The target is a HigA2-like helix-turn-helix domain-containing protein from Cyanophyceae.

Target sequence: MTMTQGGDNVFEDLGFGAEEAADLKARADLMIKLRRYILNQGLTTEQAAALLGETQRQINNLMNGEIDLFSVEKLINMLVKTRM

Starting nanobody, numbered sequentially along the chain: EVQLVESGGGLVQPGGSLRLSCAASGVTINSLFGGWFRQAPGKGREFVATHMGFTYSTRTNYADSVKGRFTISRDNAGNSVYLQMNSLRAEDTAVYYCLFVGMVLGDGYRYYKYWGQGTQVTVSS

Folding the sequences together gives this model.
């Protein structure tokens, strides 16, 4: 088994074209920030849903890494609410 | 600790089929993405297929050289990735490596690539 740290765009490594890989990486990076915020603040799913303006189901999707369910725009809007 | 175990390689005649398996254990990574690469003697490692997604959506991608012949799939538990290889040709001879890509929980914004040890596929007339 060989493990290396991903430093560039891992989605290009998975065979996606440059434009799609950039979009997926942007989503992944934003989802990581939101997940880290929720965990660091000790929020329950209910508390995170209320804070971020989302359903509890969507918070579960976020925590499970369901990248196809979130657009970059939606993730940015959620992240702005962590600053309010 | 992540461990990847590849199986299913072997010797097969042209036109035959093989099914490769890659089982992942010790995984605590969200957003696990799986794929297959291959390396023929004297050549670089080449992309074969990828399977991205978990519960309700799937994205697959294939190298042009294998489209229509190879199918990537994932088991219901999400711990194994399979490559069904049909209509095999001599040029498919290579060591096949599975790749998993995930994020290590608690490490922030890092992505990790996990490679298997490889399984030999030989297509010989």
């Amino acid at each position: 088994m060989t493990m290396t740290q991903g430093g560039d765009n891992v989605f290009e490594d998975l065979g996606f074209g440059a434009e799609e890989a950039a979009d997926l990486k942007a989503r992944a990076d934003l989802m990581i920030k939101l997940r880290r915020y929720i965990l660091n603040q000790g929020l329950t799913t209910e508390q995170a849903a209320a804070l971020l303006g989302e359903t509890q189901r969507q918070i579960n999707n976020l925590m499970n890494g369901e990248i196809d369910l979130f657009s970059v725009e939606k993730l940015i809007n959620m992240l702005v609410k962590t600053r309010m | 600790e992540v461990q990847l175990v590849e199986s299913g390689g072997g010797l097969v005649q042209p036109g035959g089929s093989l099914r490769l398996s890659c089982a992942a254990s010790g995984v605590t990574i969200n957003s696990l993405f799986g794929g297959w690469f291959r390396q023929a003697p004297g050549k670089g490692r080449e992309f074969v297929a990828t399977h991205m997604g978990f519960t309700y959506s799937t994205r697959t991608n294939y190298a042009d050289s294998v489209k229509g012949r190879f199918t990537i799939s994932r088991d219901n538990a999400g711990n194994s990735v399979y490559l069904q290889m049909n209509s095999l040709r001599a040029e498919d001879t290579a060591v096949y490596y599975c790749l998993f890509v995930g994020m290590v929980l608690g490490d922030g914004y890092r992505y990790y690539k996990y490679w298997g040890q490889g399984t030999q596929v030989t297509v010989s007339s």

All structures and binding outcomes here come from prediction, and none has been measured.

## Design 1

How does V104G+K113Y, in CDR3, affect the starting nanobody?

The pair is computed to be favorable and becomes the parent sequence. K113 formed a salt bridge with target D13. Y113 hydrogen-bonds to it instead, keeps the backbone pairing with target T4, and adds contact with target G6 and V10, so the ring may fill this surface better. V104 had no steady partner, and G104 only grazes target I32.

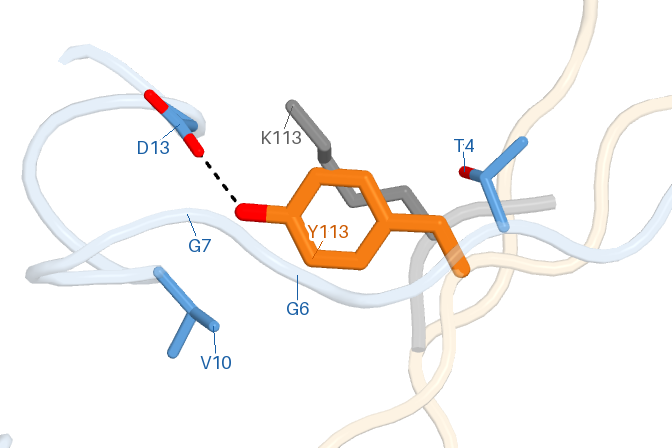
K113Y near target T4, G6, V10 and D13, with the old side chain gray, the new one orange and target residues blue. Throughout, dashed lines are the polar contacts of just the one model drawn; a bond that most other predictions lack is treated as absent in the text.

## Design 2

What follows from T55L in CDR2 with Y112W+Y113R in CDR3?

This is a poorer predicted binder than the parent sequence. Leucine lacks threonine's hydroxyl, and position 55 loses its hydrogen bonding to target E66. W112 touches target T4 as well as M3, while R113 restores a salt bridge to target D13. Those gains apparently fail to cover the losses.

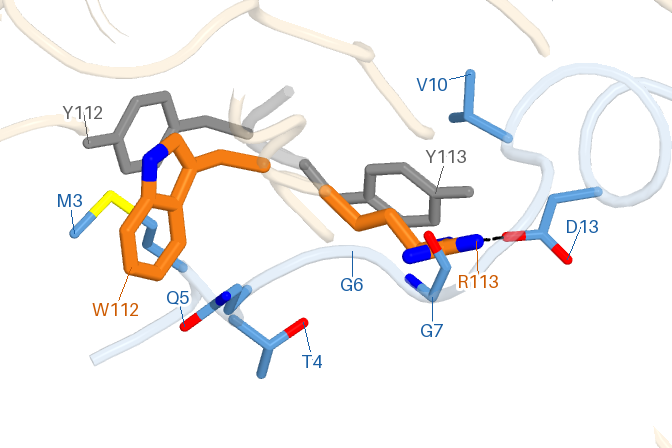
Y113R and Y112W beside target M3, T4, V10 and D13.

## Design 3

How does the nanobody fare with L32D in CDR1 and Y114D in CDR3?

The combination is predicted to be very harmful, yielding no reliable complex. L32 only brushed target N64 and G65, but Y114 lay against target M1 and M3. A small, charged aspartate is probably a poor partner for those methionines.

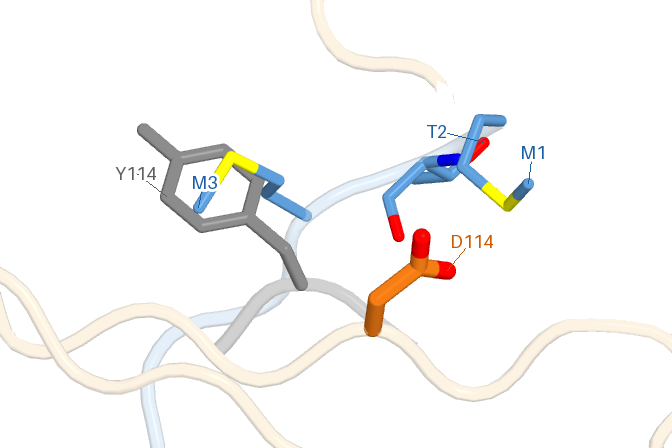
Y114D beside target M1, T2 and M3.

## Design 4

What does Y109N+Y111D do in CDR3?

It is computed to be unfavorable. Y109 hydrogen-bonded to target Q5. Y111 paired with the backbone of target G6, covered target V10, A28 and I32, and hydrogen-bonded to target D29. Neither replacement holds a steady contact, and the nanobody shifts. An aspartate may be repelled by target D29.

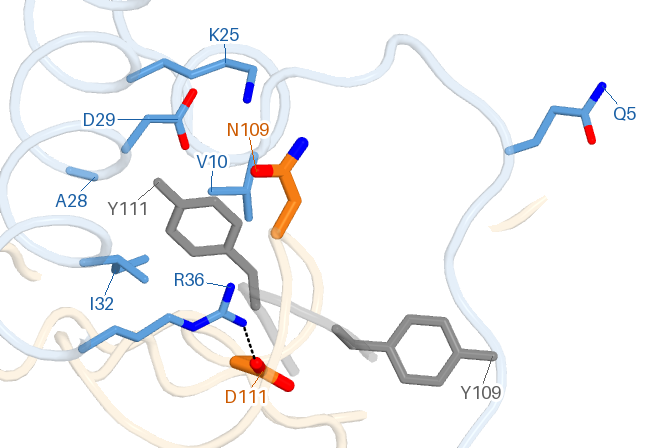
Y111D and Y109N near target Q5, V10, D29 and I32.

## Design 5

What about F54W in CDR2 with Y111I in CDR3?

Together they make a poorer predicted binder. F54 rested against target E66, I67 and D68, whereas the bulkier W54 just skims E66. I111 still reaches target V10 and I32 but loses the hydrogen bonds to target G6 and D29, suggesting that hydrophobicity alone is insufficient here.

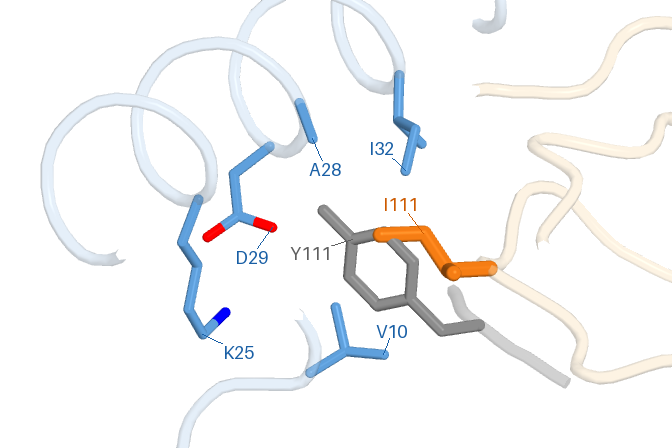
Y111I among target V10, A28, D29 and I32.

## Design 6

Where does L32I in CDR1 with Y109K in CDR3 lead?

The pair is predicted to be harmless but no real improvement, so the parent sequence stays. Position 32 gives up only faint contact with target N64 and G65. Position 109 exchanges its hold on target Q5 for a backbone hydrogen bond to target R36. Both positions seem to have some latitude.

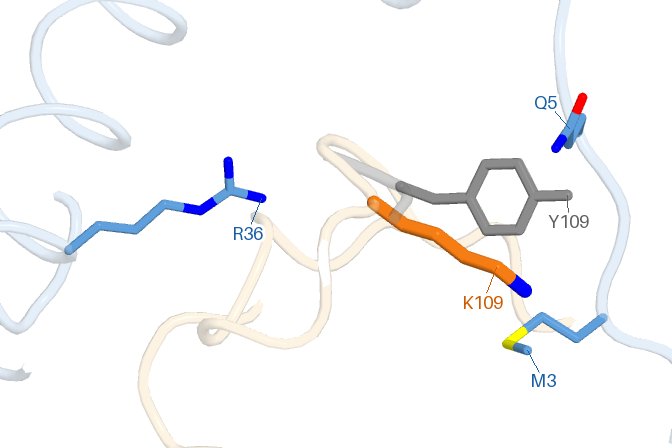
Y109K near target M3, Q5 and R36.

## Design 7

How does F54Y in CDR2 combine with Y109M+Y111F in CDR3?

The set is computed to be unfavorable. Y54 keeps just a trace of contact with target E66, and M109 lets go of target Q5. F111 still meets target V10 and A28, but has no hydroxyl for target D29 and also loses the backbone bond to target G6. Any of these losses could contribute.

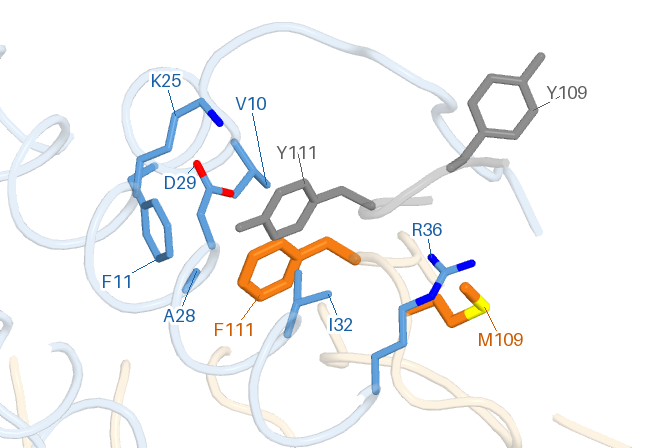
Y111F and Y109M near target V10, A28, D29 and I32.

## Design 8

What is the effect of R110N+Y111H in CDR3?

The prediction is that it is harmful. R110 formed a salt bridge with target D29 and leaned on target I32, while N110 merely brushes target Q5. H111 stays with target G6 and V10 but misses A28, D29 and I32. The loop's weakened hold on this helix is a likely cause.

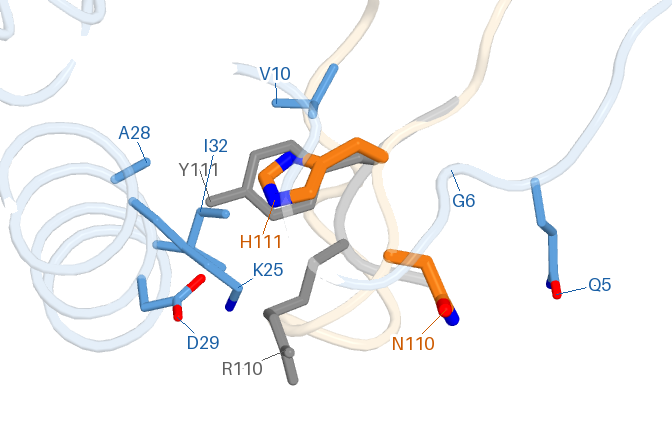
Y111H and R110N near target G6, V10, D29 and I32.

## Design 9

What happens with I29T in CDR1 and Y113N in CDR3?

The result is a far poorer predicted binder, with no dependable placement on the target. Binder I29 had no steady contact, though it could support its own loop. Y113 spanned target G6, V10 and D13, a surface that asparagine is probably too small to cover.

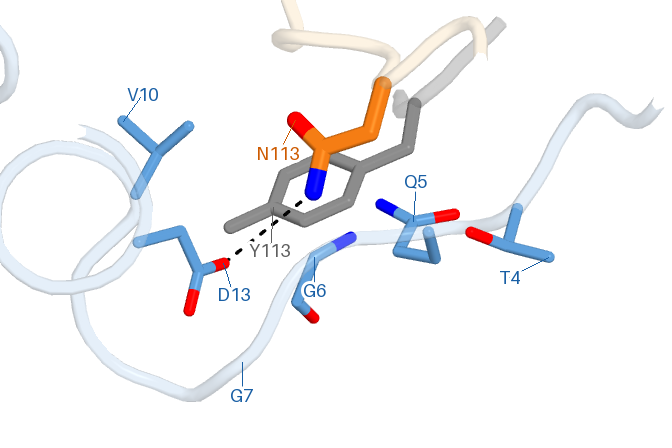
Y113N beside target T4, G6, V10 and D13.

## Design 10

How does F33P in CDR1 with T55K in CDR2 turn out?

It is predicted to be helpful, and both mutations enter the parent sequence. F33 touched target I67, whereas P33 lightly meets target L14. K55 keeps only the backbone hydrogen bond to target E66. Nearby, binder Y56 gains a backbone bond to E66, and binder F54 reaches target G65. CDR2 may be seated better, though the mutated residues' own contacts do not explain the gain.

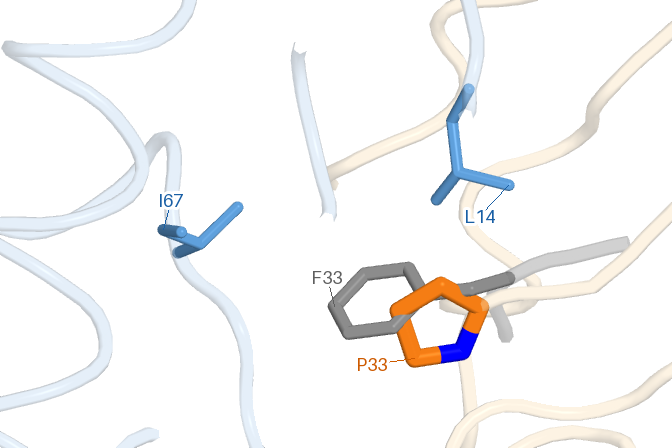
F33P near target L14 and I67.

## Design 11

What comes of S31T+R59Y+Y112G, one mutation in each CDR?

The trio is computed to be strongly unfavorable, and no credible complex emerges. In CDR1, S31 hardly met target N64. In CDR2, R59 formed salt bridges with target E20 and D68 and lay against target F16 and L24; tyrosine cannot supply its charge. In CDR3, glycine removes the ring that covered target M3 and Q5.

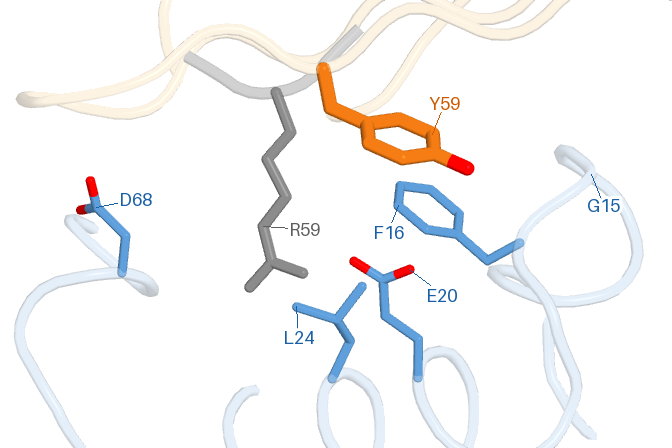
R59Y among target F16, E20, L24 and D68.

## Design 12

And S31R+M52L+Y113D, again spread over the three CDRs?

This too is a much poorer predicted binder, without a trustworthy binding position. S31 was peripheral, but M52 nestled against target F11 and F16, where branched leucine may fit differently. D113 removes the ring from target G6 and V10 and would put a negative charge beside target D13.

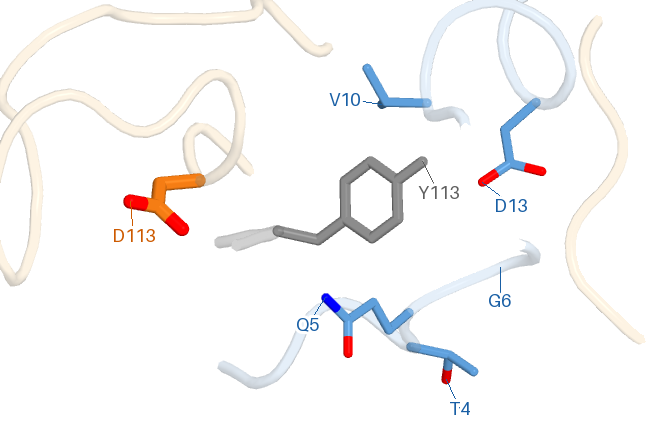
Y113D beside target G6, V10 and D13.

## Design 13

How does CDR3 respond to Y109R+Y111F+Y113E?

These mutations are predicted to be very harmful. Position 109 trades a faint contact with target K33 for faint ones with I32 and R36. F111 loses hydrogen bonding to target G6 and D29. E113 retains the backbone pairing with target T4, but a hydrogen bond to target D13 gives way to like charges close together, a plausible penalty.

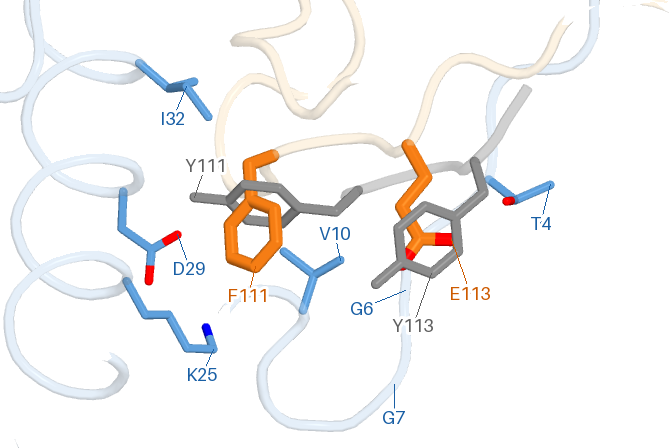
Y113E and Y111F near target T4, V10, D29 and I32.

## Design 14

What does L105W+Y112H+Y114F bring to CDR3?

It gives a better predicted binder, which becomes the parent sequence. L105 had no steady partner, but the broad W105 ring lies against target I32, R35 and G65, with a backbone hydrogen bond to R35. H112 stays on target M3 and now hydrogen-bonds to Q5. F114 keeps target M3 but drops M1. The added tryptophan surface is a plausible benefit, although no design tests it alone.

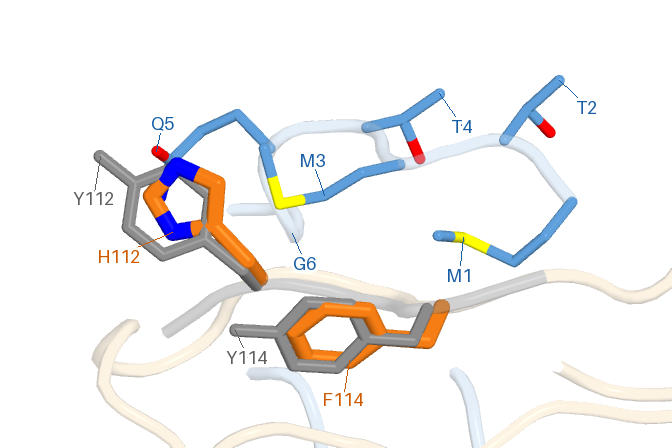
Y112H and Y114F along target M1, M3 and Q5.

## Design 15

What if R59N in CDR2 accompanies the CDR3 reversions H112Y+F114Y?

The change is computed to be highly unfavorable. N59 loses arginine's salt bridges to target E20 and D68 and its contact with target F16 and L24. Both tyrosines still meet target M3, although Y112 lacks the hydrogen bond to target Q5. Since earlier parent sequences carried these tyrosines, R59N is the likeliest main cause.

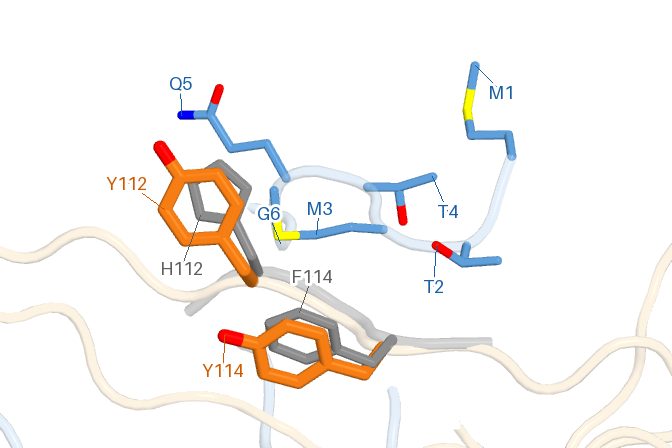
H112Y and F114Y along target M3, T4 and Q5.

## Design 16

How does Y111F+H112Y in CDR3 compare with the parent sequence?

It is predicted to be harmful. F111 keeps target G6 and V10 but loses K25, D29 and I32, while Y112 touches target Q5 without hydrogen-bonding to it. Every replacement of Y111 has forfeited the bond to target D29, which suggests that the hydroxyl matters.

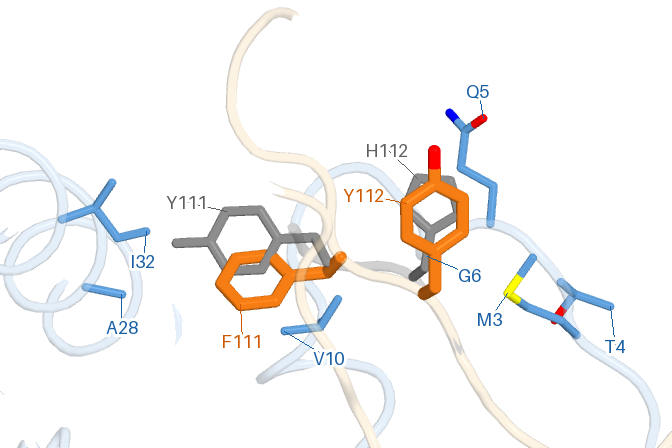
Y111F and H112Y near target M3, Q5, V10 and I32.

## Design 17

What results from M52V in CDR2 with H112Y in CDR3?

The outcome is a poorer predicted binder. V52 meets target F11 and F16 just as methionine did, so its contacts offer no explanation. Y112 again lacks the hydrogen bond to target Q5, and binder Y56 loses its backbone bond to target E66. Either may count.

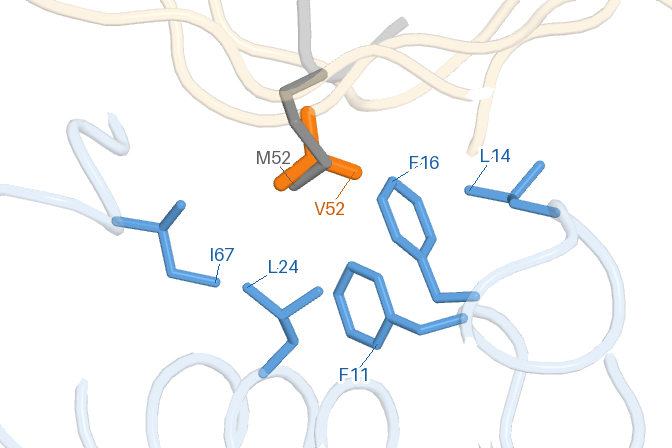
M52V among target F11, L14, F16 and L24.

## Design 18

How does L99F+H112Y in CDR3 perform?

It is computed to be markedly unfavorable. F99 presses against target L14, which L99 only grazed, but binder V101 loses that same partner. The larger ring may crowd the base of the loop. Y112 also gives up the hydrogen bond to target Q5, though the contacts leave the size of the drop unexplained.

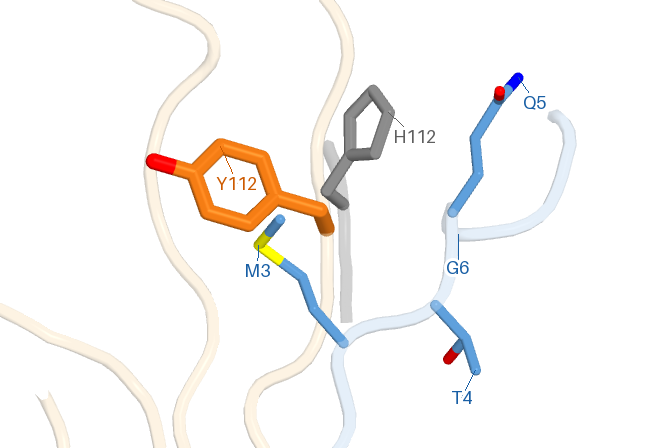
H112Y beside target M3, T4, Q5 and G6.

## What the predictions favor

Design 14 is the best overall, carrying F33P+T55K+V104G+L105W+Y112H+K113Y+Y114F. It is a far better predicted binder than the starting nanobody, with moderate confidence in its modelled interface.

Its sequence: EVQLVESGGGLVQPGGSLRLSCAASGVTINSLPGGWFRQAPGKGREFVATHMGFKYSTRTNYADSVKGRFTISRDNAGNSVYLQMNSLRAEDTAVYYCLFVGMGWGDGYRYHYFWGQGTQVTVSS

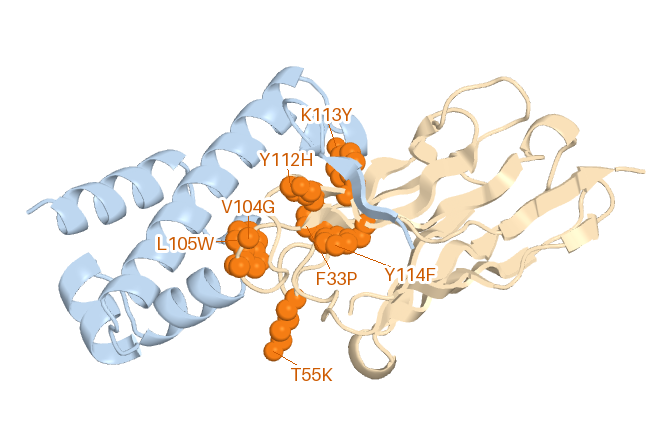
The whole final complex, with the target pale blue, the binder pale orange and side chains that differ from the start as orange spheres.

Because mutations always came in groups, preferences at single positions are inferences.

The predictions favor a binder that runs alongside the target's N-terminal strand, with Y111, Y113 and framework W115 pairing with the backbone of target G6, T4 and T2. Tyrosine suits binder positions 111 and 113, where the rings cover target V10 and the hydroxyls can reach target D29 and D13. Binder H112 and F114 lie against target M3, with the histidine also bonding to Q5. Binder W105 and R110 meet target I32, and the arginine pairs with target D29.

In CDR2, the predictions favor arginine at 59 for target E20 and D68, methionine at 52 for target F11 and F16, and phenylalanine at 54 along target G65 to I67. The best design also has proline at binder position 33 and lysine at 55.

The changes to avoid are acidic residues at binder positions 111, 113 and 114, loss of either key tyrosine or the charge at 59, and extra bulk at 54 or 99.